# Tuning a nanobody against a Serratia tail fiber assembly protein

Our target was a tail fiber assembly protein from Serratia, possibly just one domain of it. The site in question was made mostly of loops, bordered by short stretches of helix and strand.

Target sequence: MIMKNLKNLKQYTPNEPALGTTVAYLRDEGGNDWYESQKDFSADTVKVAYDADGIIWAVARDVSMLWPINLSVAEVSEKSAPRKLSDTGTWVFNDEKIIPRTYTKEEYKAQAQAQKELLLDEANKKPRLGKLN

Starting nanobody: QVQLQESGGGVVGPGGSLRLACAFSGRTDEINLLAWFRQTPGEERDFVAAIFRSGGGKSYGDFVEGRFTITRDNAKNTVNLQMNFLKPEDTADYYCAAQTRRDGGLYFSYWGQGTQVTVSS

Computed backbone of the complex, before any changes:
Amino acid sequence: MIMKNLKNLKQYTPNEPALGTTVAYLRDEGGNDWYESQKDFSADTVKVAYDADGIIWAVARDVSMLWPINLSVAEVSEKSAPRKLSDTGTWVFNDEKIIPRTYTKEEYKAQAQAQKELLLDEANKKPRLGKLN
Amino acid sequence: QVQLQESGGGVVGPGGSLRLACAFSGRTDEINLLAWFRQTPGEERDFVAAIFRSGGGKSYGDFVEGRFTITRDNAKNTVNLQMNFLKPEDTADYYCAAQTRRDGGLYFSYWGQGTQVTVSS
């Protein structure tokens, strides 16, 4: 069985939009449409959407549950999928395998700083915000 | 069903900042993905940013170049787009969109009415 791995899905405009004009269409590096390519995934596999560093941000058994903009999508057998697999950024797709993500000290520090900046950003209200509530 | 309302648009000079907010209500537990798109008259809709249901997974359009940050605020039922270092080419109507579990991941079924961002030279 050939396991599907679509690389780097990006938004595009098809010449003949098969699902209508209200759909945002994606295609992989080879020019394969995302919605047409869904047929090539096995029903019995686990699908993961992963970024350029391999970090998994979406997981589904039904490939149509994914909208993988700027991500790649791969499938693995059910028995190859870790029992605790999640879409929380703690797993990596690497060489057809799903393994736990490891963090460097620098990555740990950056995560803490990003959370602090998000809290500070909310505290620094913009004059153009409408009334809240 | 899910309702979306954008706010925070306005007029700003080049290099300026704006913070857009998208308030969502209704069956919000069904939301899988929240996104921002933008559009100028006569052009196709451009993907700006998305935040996945976990809150940790984010994606940005290539033109963003690190200038925008999408966040989700569960306490306020909002998704925010912090836009820094704005350029005239960022001028557009900005739309919030939601994909829910009922949609099966195929497309965004719910859209706000848009908020105009104008970056004037």

All the structures and binding outcomes here came from computation, and none from measurement. Residues are numbered sequentially along each chain, with no antibody scheme applied. Every swap was made in the nanobody, and each variant was compared with the best design so far, the reference. We began with the starting nanobody, which could not be placed reliably on the target.

## 1. Positions 52, 56 and 106

This variant changed phenylalanine 52 to leucine and glycine 56 to isoleucine in CDR2, and leucine 106 to aspartate in CDR3. It ranked lower. Neither design had a dependable pose, so no contact could explain the difference.

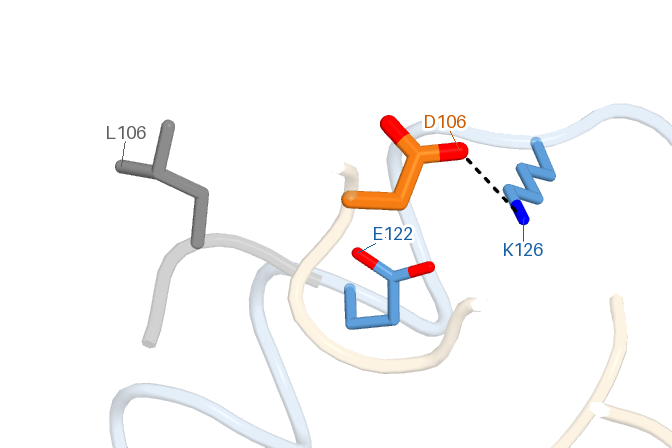
Leucine 106 to aspartate is overlaid near the target's Glu122 and Lys126, with the old side chain gray, the new one orange and target residues blue. The close-ups each come from a single predicted structure, whose polar contacts are dashed; some don't hold up in repeat predictions, and the text doesn't count them.

## 2. Positions 56 and 104

Next came glycine 56 to tyrosine in CDR2 and glycine 104 to tyrosine in CDR3. Predicted affinity fell. Both swaps put a bulky ring where the loop had been flexible, but with the pose still uncertain, the cause remained unknown.

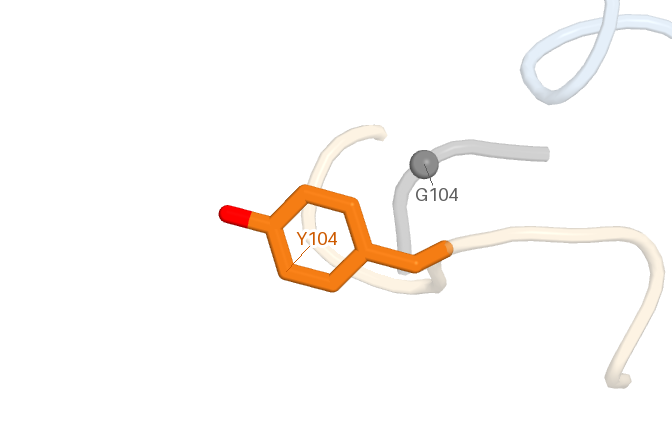
Glycine 104 to tyrosine is overlaid, with no target residue close enough to draw.

## 3. Positions 105 and 108

Two CDR3 swaps, glycine 105 to alanine and phenylalanine 108 to threonine, brought a large predicted gain. A credible pose appeared, yet Ala105 only grazed the target's Gln38 and Ser64, and Thr108 made no lasting contact.

Such sparse contacts hardly explained the gain. Alanine restricts a backbone more than glycine does, so a change in loop shape was one possibility, as was the removal of an obstructing ring. This variant became the reference.

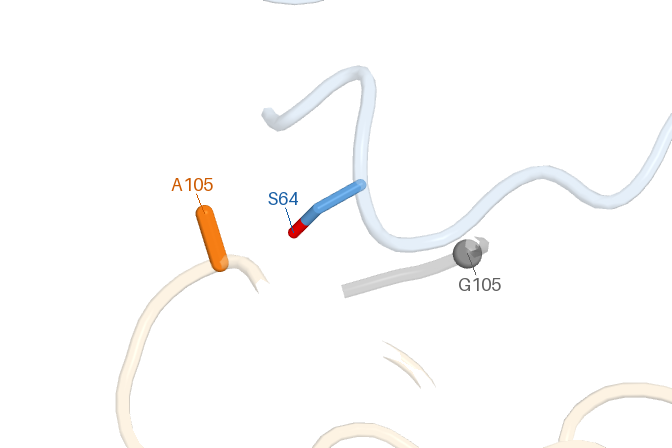
Glycine 105 to alanine is overlaid beside the target's Ser64.

## 4. Positions 32 and 54

Asparagine 32 to serine in CDR1, with serine 54 to phenylalanine in CDR2, ranked far lower. In the reference, Asn32 lay against the target's Met65, while Ser54 touched the target's Asp87 and hydrogen-bonded to its backbone.

The variant had no reliable pose. Phenylalanine has no hydroxyl for that bond, and serine at 32 has less reach than asparagine, so either swap could have contributed.

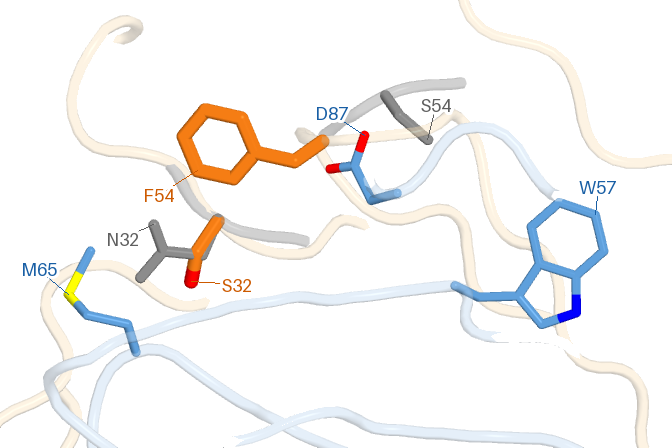
Serine 54 to phenylalanine and asparagine 32 to serine are placed on the earlier pose near the target's Trp57, Met65 and Asp87.

## 5. Positions 54 and 99

Serine 54 to aspartate in CDR2 and glutamine 99 to leucine in CDR3 were predicted to impair binding severely. Again the pose became uncertain. Aspartate would have put a negative charge beside the target's Asp87, a plausible source of repulsion. Leucine meanwhile removed the amide of Gln99, which had rested on the target's Trp67. The two effects could not be separated.

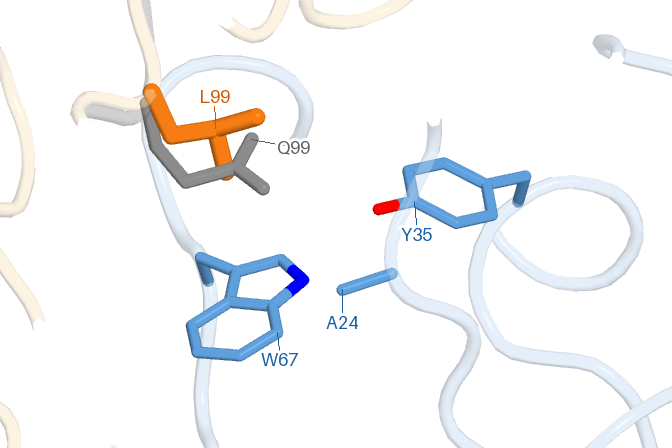
Glutamine 99 to leucine is placed on the earlier pose near the target's Ala24, Tyr35 and Trp67.

## 6. Positions 33 and 56

With leucine 33 to glutamine in CDR1 and glycine 56 to arginine in CDR2, predicted affinity rose sharply. Leu33 had simply packed against the target's Trp67. Gln33 kept that packing and added a hydrogen bond to the same residue's backbone, something a hydrocarbon side chain cannot do.

Where Gly56 had only brushed the target's Trp57, the long Arg56 reached its Thr88. The nanobody's Tyr107 also settled against the target's Tyr35. Both swaps were carried into the new reference, with their separate shares unknown.

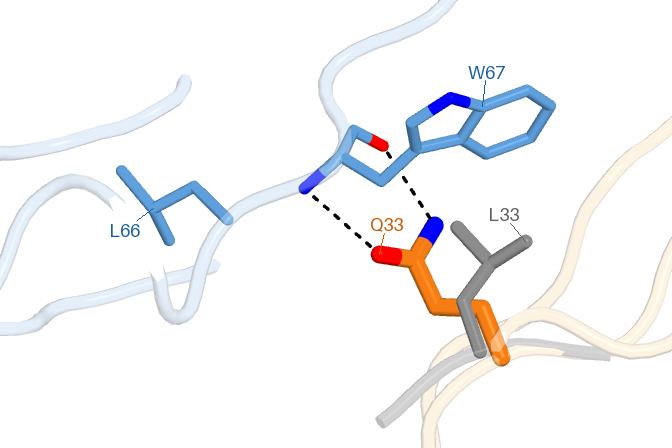
Leucine 33 to glutamine is shown beside the target's Leu66 and Trp67.

## 7. Positions 52, 105 and 107

This variant combined phenylalanine 52 to valine in CDR2 with alanine 105 to leucine and tyrosine 107 to phenylalanine in CDR3. The result was a large predicted loss.

Phe52 had covered the target's Ala58 and Leu71, whereas the smaller valine packed only against its Trp57. Position 107 gave up the target's Leu19 and Tyr35 for a faint touch on Val23, and Leu105 still made only glancing contacts. Reduced hydrophobic packing was a reasonable explanation, though no single swap could be blamed.

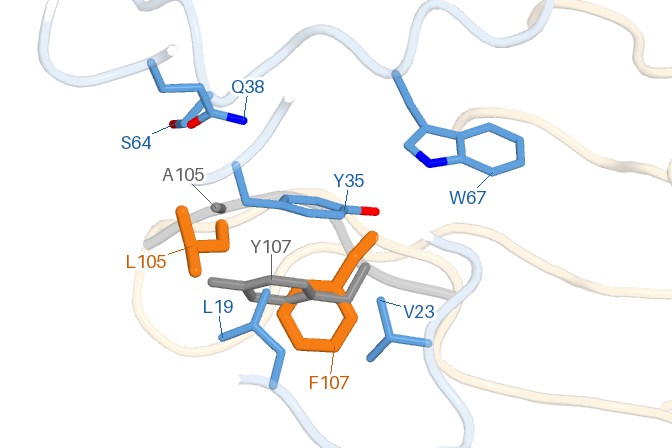
Tyrosine 107 to phenylalanine and alanine 105 to leucine are shown with target residues including Leu19, Val23, Tyr35 and Ser64.

## 8. Positions 32 and 102

Asparagine 32 to threonine in CDR1 and arginine 102 to lysine in CDR3 ranked lower. Position 32 touched the target's Met65 lightly both before and after. Arg102, however, had hydrogen-bonded to the backbone of the target's Leu19, and Lys102 held no stable contact. Lysine kept the charge but lacked arginine's broad array of hydrogen-bond donors, which may have mattered.

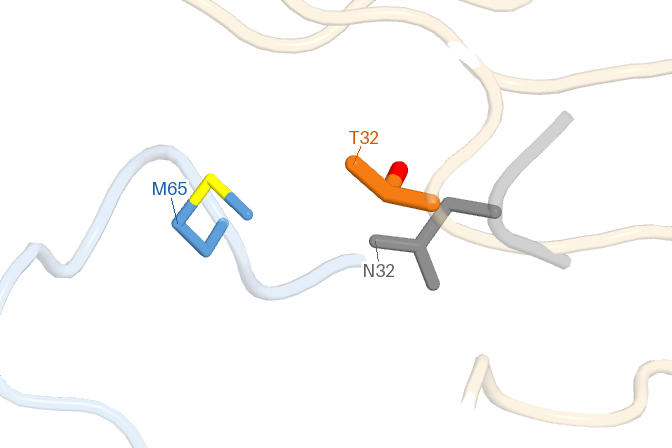
Asparagine 32 to threonine is shown beside the target's Met65.

## 9. Positions 30, 99 and 109

Here the swaps were glutamate 30 to serine in CDR1, and glutamine 99 to tyrosine and serine 109 to methionine in CDR3. Together they were predicted to improve binding.

Gln99 had packed only against the target's Trp67. Tyr99 spread across its Met65, Leu66 and Trp67 and hydrogen-bonded to the backbone of its Ser64, a good fit for a ring with a polar tip. Met109 reached the target's Val23, Ala24 and Trp67, where serine had made no steady contact.

Position 30 stayed out of the interface, while the nanobody's Asn32 gained a hydrogen bond to the target's Met65 backbone. Broader coverage of this hydrophobic patch probably helped, and all three swaps entered the reference.

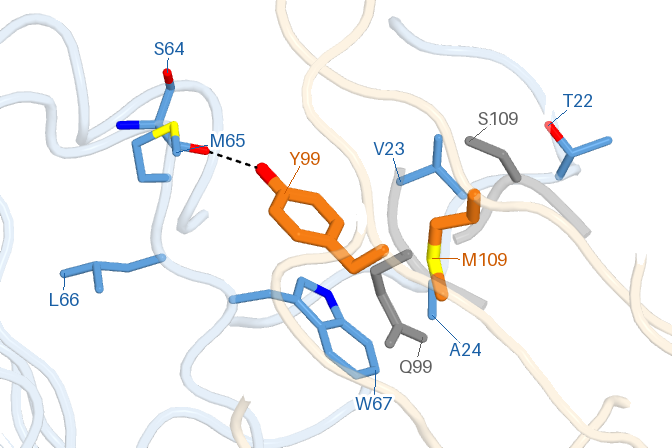
Glutamine 99 to tyrosine and serine 109 to methionine are shown with the target's Thr22 to Ala24 and Ser64 to Trp67.

## 10. Positions 50, 54 and 107

Alanine 50 to valine and serine 54 to arginine in CDR2, plus tyrosine 107 to aspartate in CDR3, left the ranking about level. Val50 packed against the target's Trp67 and Ile69, which alanine had scarcely reached. Arg54 added a salt bridge to the target's Asp87, and the nanobody's Arg56 and Arg102 picked up hydrogen bonds.

Asp107, though, lost the tyrosine's packing on the target's Leu19, Tyr35 and Gln38, and its hydrogen bond to Gln38. Gains and losses may have cancelled, and the reference stood.

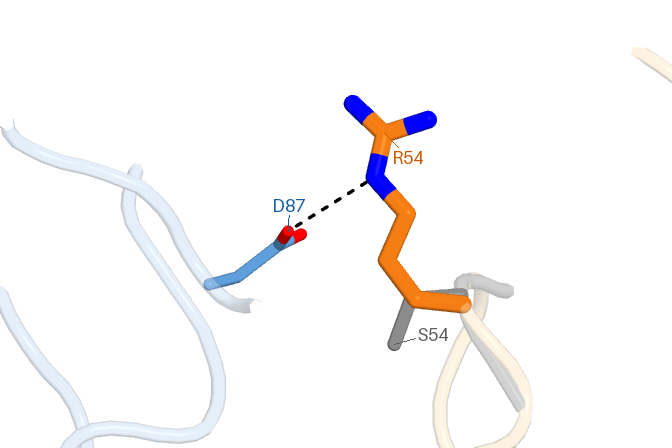
Serine 54 to arginine is shown beside the target's Asp87.

## 11. Positions 33, 52 and 101

One swap fell in each CDR: glutamine 33 to glutamate, phenylalanine 52 to arginine and arginine 101 to asparagine. Predicted affinity dropped steeply.

Glu33 still lay on the target's Trp67 but lost the backbone hydrogen bond, as expected if the amide had been the donor. Arg52 made only faint contacts where phenylalanine had packed against the target's Trp57 and Leu71. Asn101 lost both the salt bridge to the target's Asp62 and the packing on its Ser64 and Met65. The pose shifted, and new contacts from the nanobody's Tyr99 apparently did not compensate.

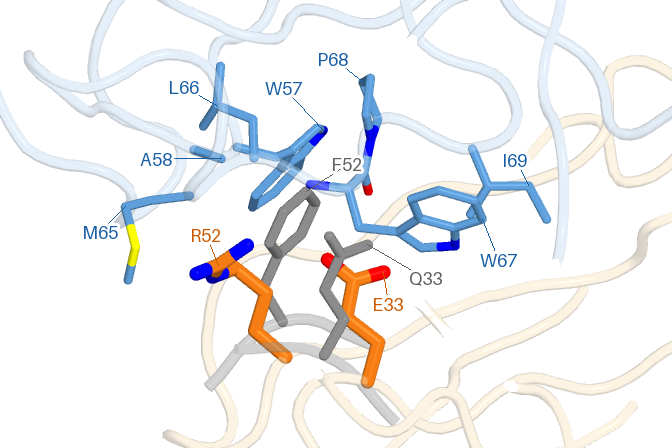
Phenylalanine 52 to arginine and glutamine 33 to glutamate are shown with the target's Trp57, Ala58 and Met65 to Ile69.

## 12. Positions 56 and 107

Arginine 56 to glycine in CDR2 and tyrosine 107 to phenylalanine in CDR3 produced no clear predicted change. Glycine gave up arginine's packing on the target's Trp57 and Thr88. In a shifted pose, Phe107 left the tyrosine's partners to pack against the target's Leu66 and Trp67, with its backbone hydrogen-bonded to the target's Ala24 and Tyr35.

The reference stayed, but Arg56 looked dispensable in this setting. That hinted, without proof, that Gln33 had mattered more in variant 6.

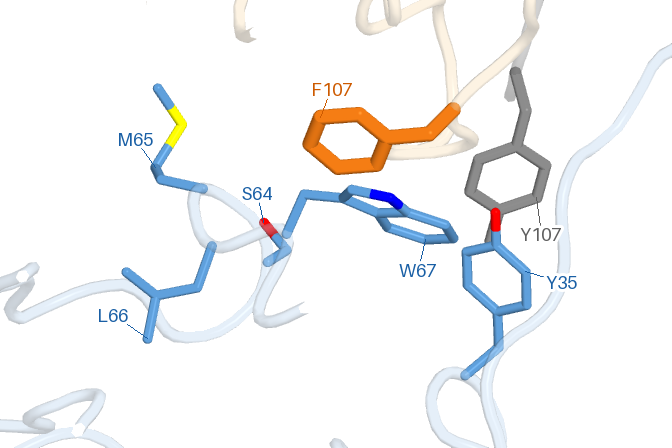
Tyrosine 107 to phenylalanine is overlaid near the target's Tyr35 and Ser64 to Trp67.

## 13. Positions 54, 99 and 109

Serine 54 to arginine in CDR2, with tyrosine 99 to arginine and methionine 109 to arginine in CDR3, ranked much lower. No trustworthy pose remained. Arg54 had been tolerated in variant 10, so suspicion fell on the CDR3 pair. They put two positive charges where Tyr99 and Met109 had covered the hydrophobic surface around the target's Trp67, and such charges are costly to bury.

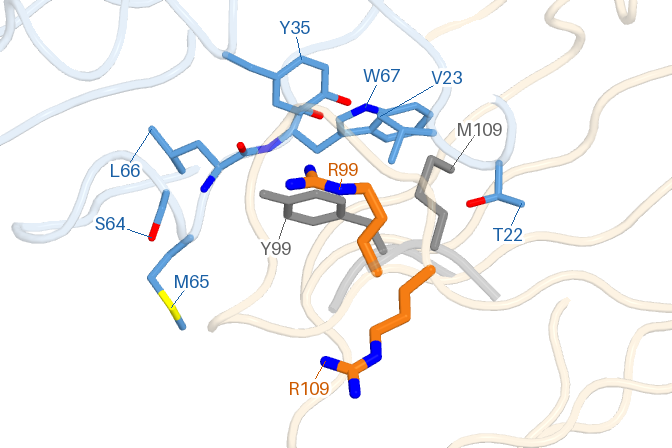
Tyrosine 99 to arginine and methionine 109 to arginine are placed on the earlier pose near the target's Val23, Tyr35 and Ser64 to Trp67.

## 14. Positions 58 and 107

After lysine 58 to threonine in CDR2 and tyrosine 107 to phenylalanine in CDR3, predicted affinity held about steady. Lys58 had made no lasting contact, and Thr58 merely grazed the target's Trp57. The pose shifted as in variant 12, with Phe107 again on the target's Leu66 and Trp67.

The reference was kept. These two results suggested that the hydroxyl at 107 was optional, and pointed toward position 52 or 105 for the loss in variant 7.

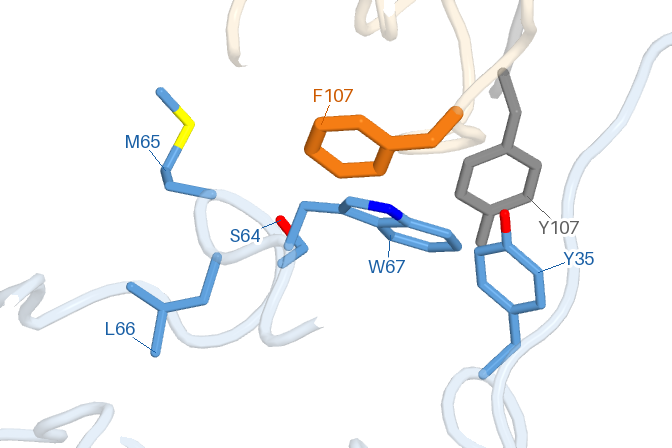
Tyrosine 107 to phenylalanine is overlaid beside the target's Tyr35, Leu66 and Trp67.

## 15. Positions 57, 59 and 101

Glycine 57 to proline and serine 59 to tyrosine in CDR2, with arginine 101 to lysine in CDR3, gave a heavy predicted loss. Pro57 pressed more closely on the target's Trp57 than glycine had, and Tyr59 packed against its Asn70 and Leu71.

But Ser59's hydrogen bond to the target's Ile69 backbone was gone. Lys101, although still positive, kept only the packing on the target's Met65 and lost the Asp62 salt bridge. The pose shifted too. Those polar links may have been worth more than the added packing, or proline may have strained the loop.

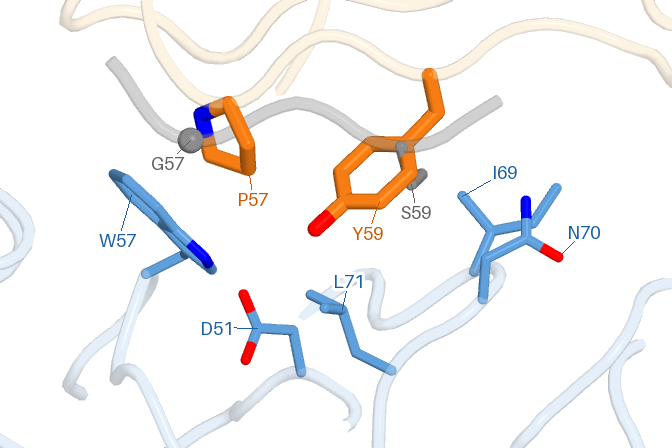
Serine 59 to tyrosine and glycine 57 to proline are shown with the target's Asp51, Trp57 and Ile69 to Leu71.

## 16. Positions 33 and 109

Glutamine 33 to asparagine in CDR1 and methionine 109 to alanine in CDR3 ranked about even with the reference, which was retained. The shorter amide kept both the packing on the target's Trp67 and the backbone hydrogen bond.

Ala109 lost methionine's packing and only skimmed the target's Thr22 and Ala24. In the shifted pose, new contacts may have offset this, including a salt bridge from the nanobody's Arg56 to the target's Asp87.

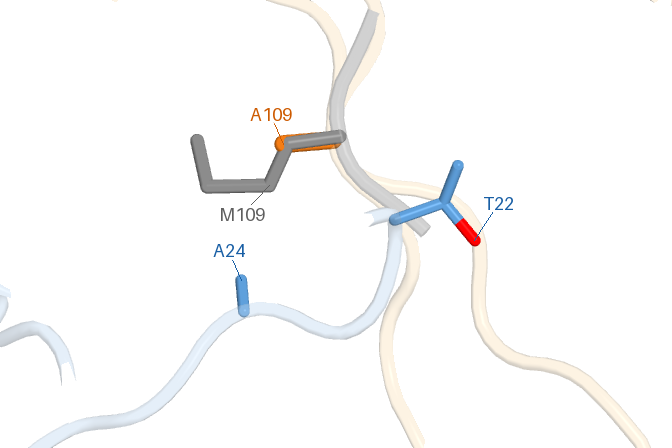
Methionine 109 to alanine is overlaid near the target's Thr22 and Ala24.

## The resulting design

The best design was variant 9, which ranked far above the start and had a confidently predicted interface. It carried Ala105 and Thr108 from variant 3, Gln33 and Arg56 from variant 6, and its own Ser30, Tyr99 and Met109.

Its sequence: QVQLQESGGGVVGPGGSLRLACAFSGRTDSINQLAWFRQTPGEERDFVAAIFRSGRGKSYGDFVEGRFTITRDNAKNTVNLQMNFLKPEDTADYYCAAYTRRDGALYTMYWGQGTQVTVSS

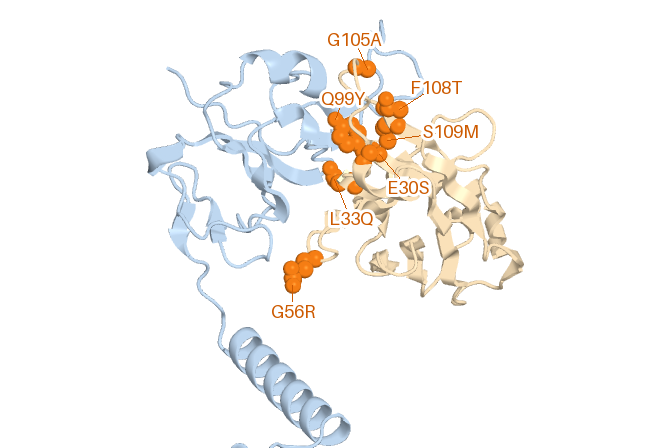
The final complex shows the target in pale blue and the nanobody in pale orange, with side chains that differ from the start as orange spheres.

## What the predictions favored

The modelled interface centred on the target's Ser64 to Trp67, which offered both hydrophobic surface and accessible backbone. The predictions favored nanobody side chains that used both: tyrosine at 99, an amide at 33 and asparagine at 32. Unchanged framework residues extended the interface, with Phe37 on the target's Ala24 and Trp67, and Phe47 on its Ile69.

Around that centre, they favored Phe52 against the target's Trp57 and Leu71, Ser59 bonded to its Ile69 backbone, and Arg101 paired with its Asp62. The nanobody's Ala105 and Thr108 were worth keeping together despite their sparse contacts. There was more latitude at nanobody positions 56, 58 and 107, and alanine could stand in for methionine at 109.

The predictions argued against charge at 33, 99 or 109, losing the ring at 52, aspartate or phenylalanine at 54, and treating lysine as equivalent to arginine at 101 or 102. Since every variant combined several swaps, these preferences remain inferences about individual positions.